# Swapping side chains on a nanobody against a putative pterin-4-alpha-carbinolamine dehydratase

The surface this nanobody covers is a largely hydrophobic helix near the target's C-terminus, together with the tail beyond it and part of a neighbouring helix. The target is a putative pterin-4-alpha-carbinolamine dehydratase from Gammaproteobacteria. All structures and binding effects here are computed from modelled interfaces, not measured.

Target sequence: MDLTEEDELFGALSGWGREPESGVRKLVKTYRFRNFVEAIQFANDVKDISEKENHHPSLLIEWGRVTVSWWTHTAGGLRRNDYIMAAKTDLVYAVNNLIHRLQTIPET

Starting nanobody: QVQLQESGGGLEQPGGSLRLSCATSGVTSGILLIGWYRQAPGKQRELVATFLIFGKPYYADFVEGRFTISRDNAKNTVYLQMNGLRPEDTAVYYCHAVRLEGGLSFYDHYWGQGTQVTVSS

Backbone model:
């Protein structure tokens, strides 16, 4: 993956940072929730996609927020799959927000 | 545009079974959720079951254990297997899809015309 392609993949993401940490570039985003229960539920959903794809993030779980970091350990940095997993993480969050609003829909 | 067509409703006795089908067509890329709602007379539409993104099923609390959502991707069809039917399951059942529009904050909802399920002794 060349730098131009990486910049295009990064540009397709919203709200992610590419933060170097001890010389390792990572994709990092913090998601917000109403409480700790919702934060844990989200983290479990991220665990599910991580196990399915056999690619694992770091997760910092706090009351009302989860910080997700993706990188490729064997590469010491970012690869295409890290950007793919970041996009999938955003979709998990979007769906979790939708399901609360979709329990009932008023008559139109 | 996503087009949704339900079938399989009908009259059943308490304890009976029905299988609902929802055929999907049109522009199906970007579907985040696809599944079933129901509406009894005088009530709001309520979620019954849906596939979440990546194929994870979700069931409303009142449904768990009796109904099973499934799909056949080759036929572009989503099913609701309804077992142990009760009179309170009487409703119009709607196929429903949510499709993502630009940005993660914009969603379009798509509905079928509904199929009547009636459970009476």
């Amino acid at each position: 993956m060349d730098l131009t392609e990486e910049d295009e993949l990064f540009g397709a993401l919203s709200g992610w940072g590419r933060e170097p940490e001890s010389g390792v570039r990572k994709l990092v985003k913090t998601y917000r929730f109403r409480n700790f229960v919702e934060a844990i539920q989200f983290a479990n959903d991220v665990k599910d996609i991580s196990e399915k794809e056999n690619h694992h993030p770091s997760l910092l779980i706090e009351w009302g927020r989860v910080t997700v970091s993706w990188w490729t350990h064997t590469a010491g940095g970012l690869r295409r799959n890290d950007y793919i997993m970041a996009a999938k993480t955003d979709l998990v969050y979007a769906v979790n927000n939708l399901i609360h609003r979709l329990q009932t829909i008023p008559e139109t | 545009q996503v087009q949704l067509q339900e079938s399989g409703g009908g009259l059943e006795q308490p304890g009976g079974s029905l299988r609902l089908s929802c055929a999907t067509s049109g522009v199906t890329s970007g579907i985040l959720l696809i599944g079933w709602y129901r509406q009894a007379p005088g009530k709001q539409r309520e979620l019954v079951a849906t596939f979440l993104i990546f194929g994870k099923p979700y069931y409303a609390d009142f449904v768990e254990g009796r109904f099973t959502i499934s799909r056949d991707n080759a036929k572009n069809t989503v099913y609701l297997q309804m077992n142990g039917l009760r009179p309170e399951d009487t409703a119009v059942y709607y196929c429903h899809a949510v499709r993502l529009e630009g940005g993660l904050s914009f969603y379009d909802h798509y509905w079928g015309q509904g199929t009547q399920v009636t459970v009476s002794s």

Numbering is sequential along each chain, rather than following an antibody scheme. Every swap is in the binder, and each trial is compared with the incumbent, the best design so far.

1. Could H109V, in CDR3, weaken the interaction? Yes, weaker binding is predicted. His109 only grazes the target's Leu102 and Ile105, and with valine the complex cannot be modelled reliably. Such light contacts do not explain the loss.

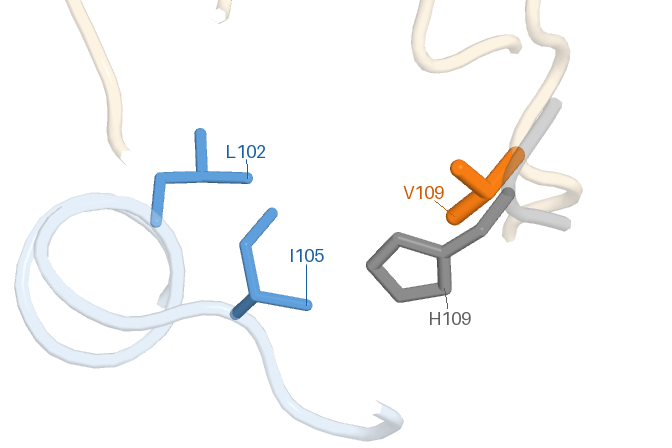
H109V near the target's Leu102 and Ile105, with the old side chain gray, the new one orange and target residues blue. Dashes in these pictures mark polar contacts in a single prediction; the text goes by what most predictions agree on, which may be fewer bonds.

2. How would a binder differing from the incumbent only by Y107W, in CDR3, compare? Its predicted affinity is roughly unchanged, so the incumbent stays. Tyr107 rests on the target's Leu98, but the tryptophan variant's placement is uncertain, leaving open whether the larger ring does likewise.

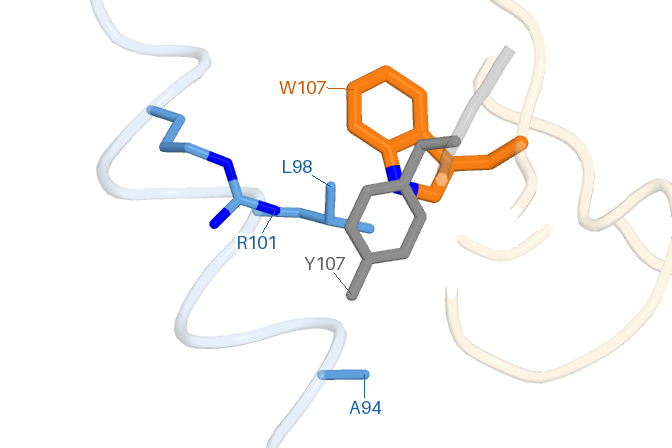
Y107W with the target's Ala94, Leu98 and Arg101.

3. How does F54L, in CDR2, rate as a modification? Harmful to binding, the prediction says. Phe54 reaches across both target helices to Ile49, Lys88 and Val92. The leucine variant yields no dependable model; perhaps a smaller, branched side chain cannot span that gap.

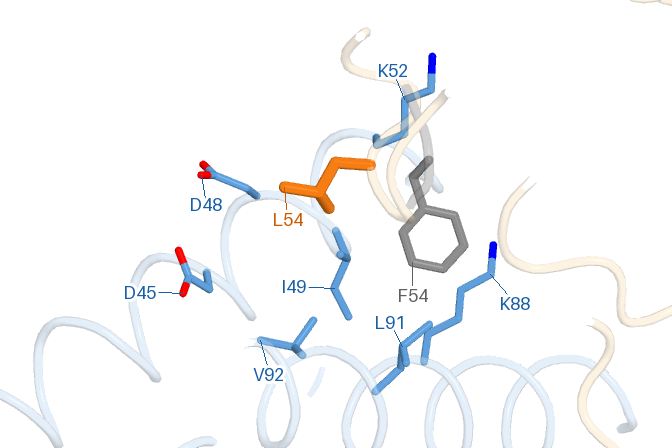
F54L among target residues including Ile49, Lys88 and Val92.

4. Might H96E, at the base of CDR3, loosen the binder's hold? It is predicted to. His96 brushes the target's Ile105, while glutamate leaves the binding geometry unresolved. A negative charge may be unwelcome beside this nonpolar surface.

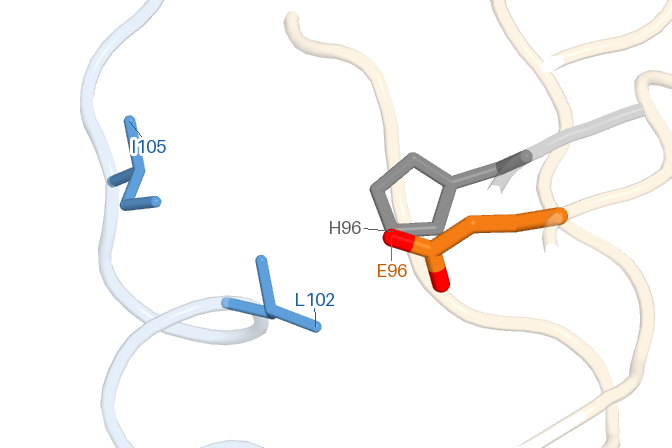
H96E with the target's Leu102 and Ile105.

5. Suppose only L52A, in CDR2, is applied: how does affinity compare? It is predicted to rise, and this design becomes the incumbent. Leu52 presses on the target's Val95 and Ile99, which alanine scarcely reaches. The binder's Phe54 gains packing on the target's Leu91, and Tyr58 on its Gln103, although framework Tyr37 loses its hold on target Leu102 and Ile105. Removing bulk may let CDR2 settle better against the helix.

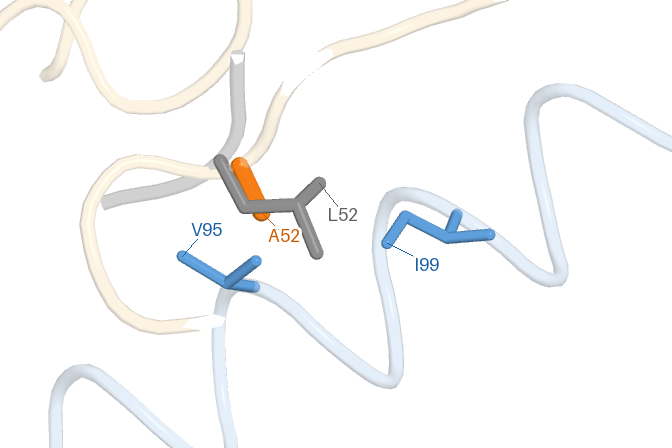
L52A facing the target's Val95 and Ile99.

6. How does L32W + I53W + L100Y, one swap in each CDR, rate? It is predicted to harm binding. Leu32 lies against the target's Leu91 and Val95, whereas Trp32 finds no lasting contact. Trp53 grazes target Leu91 instead of Val95, and Tyr100 trades a faint touch on Leu91 for packing on Ala94. Binder Phe54 also gains target Val95. Three large rings may fit poorly, but none can be blamed individually.

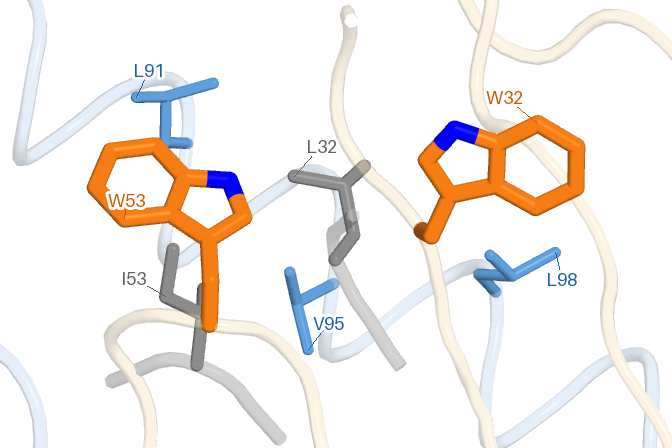
L32W + I53W with the target's Leu91, Val95 and Leu98.

7. Could A52D + F54P + L104E, in CDR2 and CDR3, weaken the interaction? Yes, predicted binding falls sharply, and no reliable complex emerges. Aspartate brings charge toward the target's Val95 and Ile99, proline removes the ring lying on its Ile49, Leu91 and Val92, and glutamate replaces a leucine that sits against its acidic Asp90. Each could plausibly contribute.

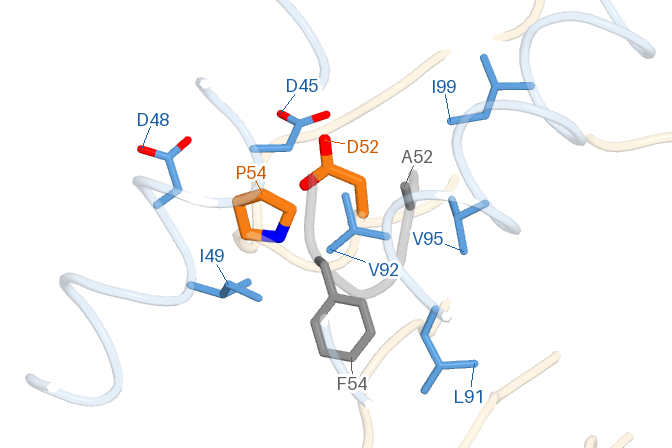
A52D + F54P near target residues including Ile49, Val92, Val95 and Ile99.

8. What affinity should a version carrying L33S, in CDR1, have? A much lower one, by prediction. In the incumbent, Leu33 nestles against the target's Leu98 and Ile99. The serine variant cannot be placed with confidence, and a small polar group probably leaves this hydrophobic patch poorly covered.

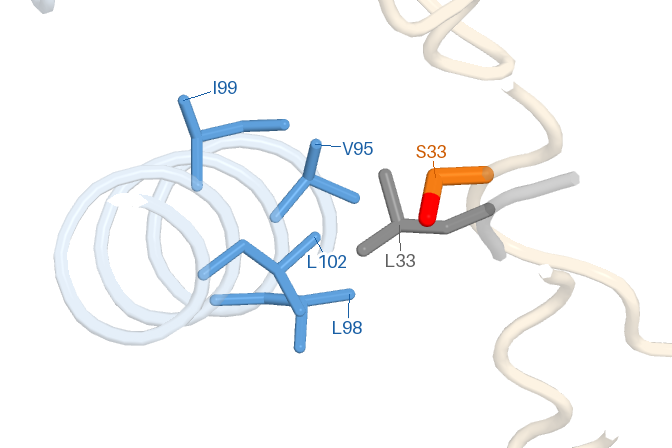
L33S with the target's Val95, Leu98, Ile99 and Leu102.

9. What is the verdict on L100W, in CDR3? It is expected to hurt binding. Leu100 just reaches the target's Leu91, but tryptophan makes no consistent contact. Binder Val98 also loses target Leu98, and binder Leu104 loses Asp90, suggesting that the bulky ring disturbs the loop.

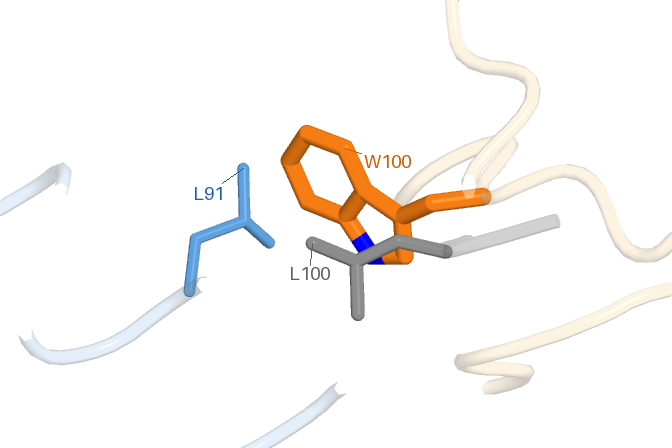
L100W near the target's Leu91.

10. Could Y107F, in CDR3, weaken the interaction? Unlikely; predicted binding stays similar, and the incumbent is kept. Phenylalanine lies on the target's Leu98 as tyrosine does, so the hydroxyl appears dispensable. New packing of framework Leu47 on target Leu102 and Gln103 brings no clear benefit.

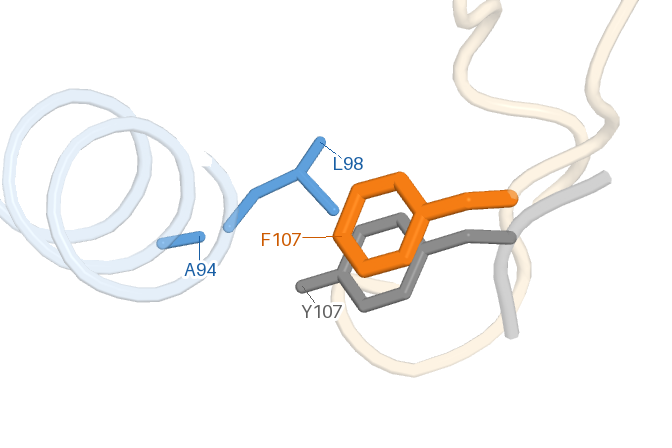
Y107F with the target's Ala94 and Leu98.

11. Imagine adding Y58W + L100M + E101R across CDR2 and CDR3: how would affinity compare? It is predicted to be higher, and all three swaps are carried forward. Trp58 keeps tyrosine's packing on the target's Ile99 and Gln103 while giving up the hydrogen bond to Gln103. Flexible Met100 settles onto target Leu91, which leucine only skimmed. Neither glutamate nor arginine at binder position 101 contacts the target steadily. Binder Thr50, Leu104 and His109 gain contacts with target Ile99, Ala94 and Glu107, respectively. Fuller packing may explain the gain, which belongs to the set as a whole.

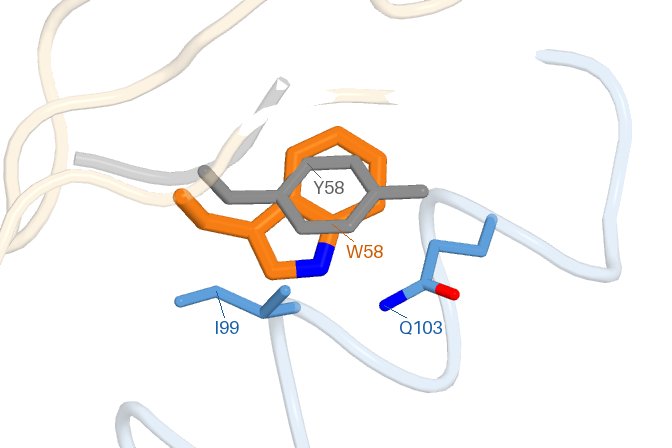
Y58W with the target's Ile99 and Gln103.

12. How does L32M + K56Y + H109K, spread over the three CDRs, rate? Detrimental to predicted binding. Met32 meets the target's Leu91 where leucine met Val95. Tyr56 removes a positive charge from near target Lys47 but hardly touches Asp48. Lys109 keeps histidine's contact with target Glu107 and adds a salt bridge. Meanwhile binder Met100 shifts from target Leu91 to Ala94, and binder Leu104 leaves Asp90. The new ion pair apparently does not offset the other changes.

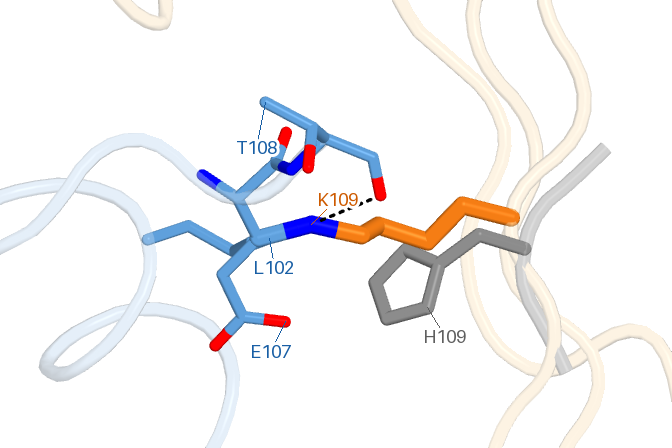
H109K with the target's Leu102, Glu107 and Thr108.

13. Would V98A, in CDR3, weaken binding? Probably not; the prediction hardly moves, and the incumbent stays. Valine packs against the target's Leu98 and alanine merely brushes it, so this contact seems to contribute little.

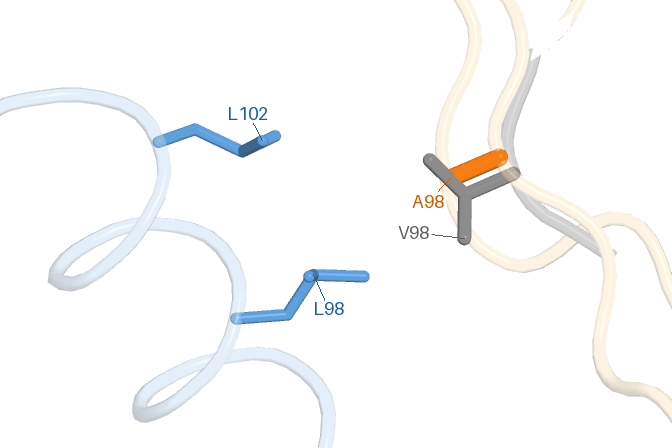
V98A with the target's Leu98 and Leu102.

14. How would the incumbent fare with only H109D, in CDR3? Its predicted affinity drops. His109 leans on the target's Glu107, whereas aspartate holds no stable contact. Binder Leu32 also loses target Val95, and framework Trp111 loses Glu107. Repulsion between acids is possible, but valine also fared worse here, so losing the histidine ring may matter too.

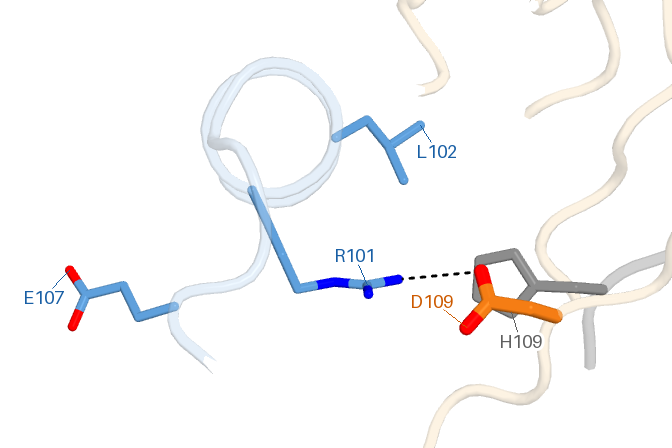
H109D with the target's Arg101, Leu102 and Glu107.

15. How does P57R, in CDR2, rate? It is predicted to help binding and joins the incumbent. Neither residue touches the target steadily, so the effect is probably indirect, perhaps through a freer backbone. Binder Ile53 gains target Leu91, Leu33 moves from target Ile99 to Leu102, and Tyr37 regains its hydrogen bond to the target's Leu102 backbone. Binder Tyr107 and His109 lose their packing on target Leu98 and Glu107.

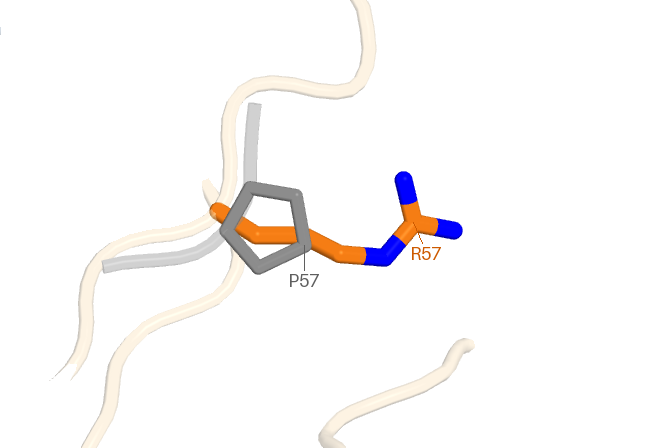
P57R, with no target residue close enough to be drawn.

16. Could I53P, in CDR2, weaken the interaction? Unlikely; predicted binding is comparable, so the incumbent remains. Proline's nonpolar ring covers the target's Leu91 and Val95, as isoleucine does. Binder Leu33, Tyr37 and Leu47 let go of target Leu102, while Leu33 gains target Ile99 and Tyr107 gains Leu98, changes that may offset one another.

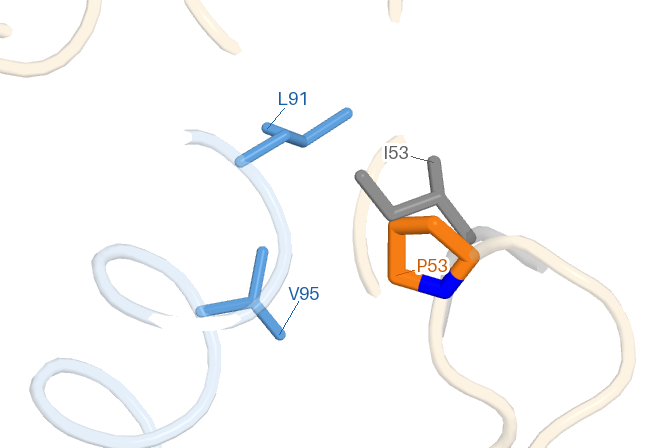
I53P with the target's Leu91 and Val95.

17. Picture a version with A52G + I53L + H109Y, in CDR2 and CDR3: how does it compare? Its predicted affinity is about equal, and it is not adopted. Gly52 gives up alanine's faint touch on the target's Val95, and Leu53 keeps target Leu91 but loses Val95. Tyr109 rests on target Glu107, whereas histidine grazed Leu102. Binder Leu33 trades target Leu102 for Val95 and Ile99, and Lys56 gains Val95 but loses its hydrogen bond to target Asn96. The neighbours seem to compensate.

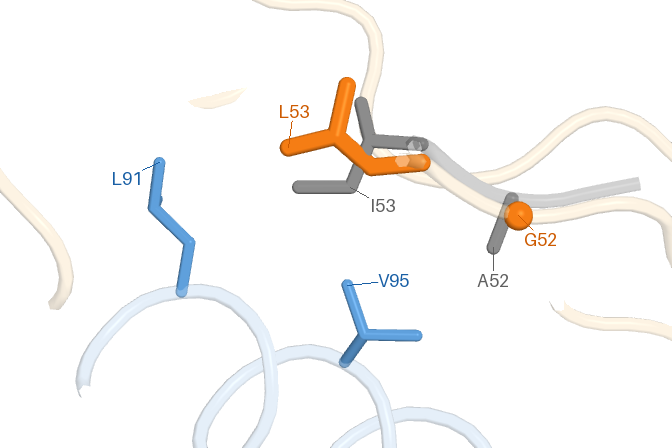
A52G + I53L with the target's Leu91 and Val95.

18. How does K56L + H96I + Y107E, in CDR2 and CDR3, rate? Neutral for predicted binding, so the incumbent stands. Leu56 gives up lysine's salt bridge with the target's Asp45 and hydrogen bond to Asn96, and packs on Asp45 and Val92 instead of Asp45 and Ile99. Ile96 touches target Leu102 more lightly than histidine. Glu107 on the binder forms a salt bridge with target Arg101, which tyrosine only grazed. Binder Met100 loses target Leu91, while Leu32, Leu47 and Ala52 gain packing. One ion pair may substitute for another, though the separate effects are unknown.

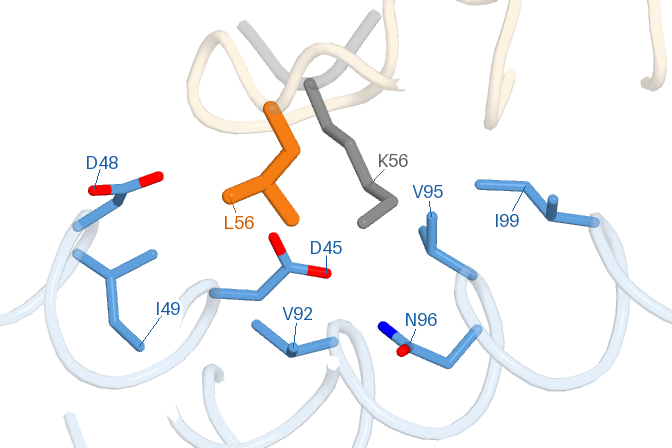
K56L among target residues including Asp45, Val92, Asn96 and Ile99.

The best design is the one from trial 15, carrying L52A + P57R + Y58W + L100M + E101R. It is predicted to bind far better than the starting nanobody, and its interface is modelled with confidence.

Final sequence: QVQLQESGGGLEQPGGSLRLSCATSGVTSGILLIGWYRQAPGKQRELVATFAIFGKRWYADFVEGRFTISRDNAKNTVYLQMNGLRPEDTAVYYCHAVRMRGGLSFYDHYWGQGTQVTVSS

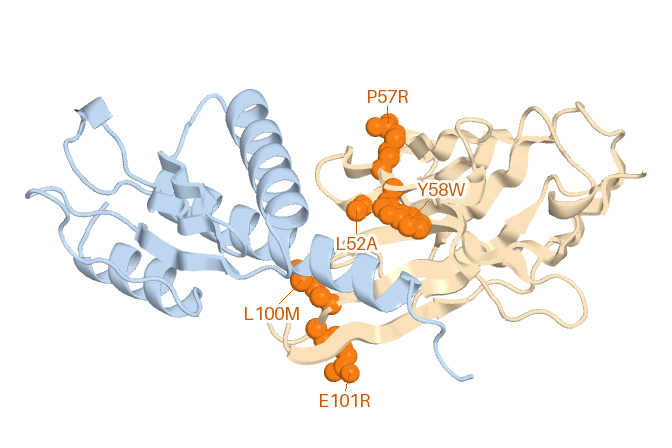
The whole final complex, with the target pale blue, the binder pale orange and side chains that differ from the start as orange spheres.

For this target, the predictions favor hydrophobic coverage of its Leu91, Val92, Val95, Leu98, Ile99 and Leu102. On the binder, the clearest cases are leucine at 33, over target Leu98 and Leu102, and phenylalanine at 54, spanning the two helices. Position 52 does best small, 53 accepts moderate nonpolar side chains, and 57 prefers arginine to proline. Trp58 and Met100 pack well, though they arrive together with Arg101. Binder Lys56 and Tyr37 supply polar contacts to target Asp45, Asn96 and the Leu102 backbone, yet designs lacking some of these fare similarly. Binder positions 98 and 107 are forgiving.

The predictions disfavor serine at binder position 33, leucine at 54, glutamate at 96, tryptophan at 100, and valine or aspartate at 109, where a ring seems the safer choice. The designs that replace Leu32 also fare worse, although always alongside other swaps.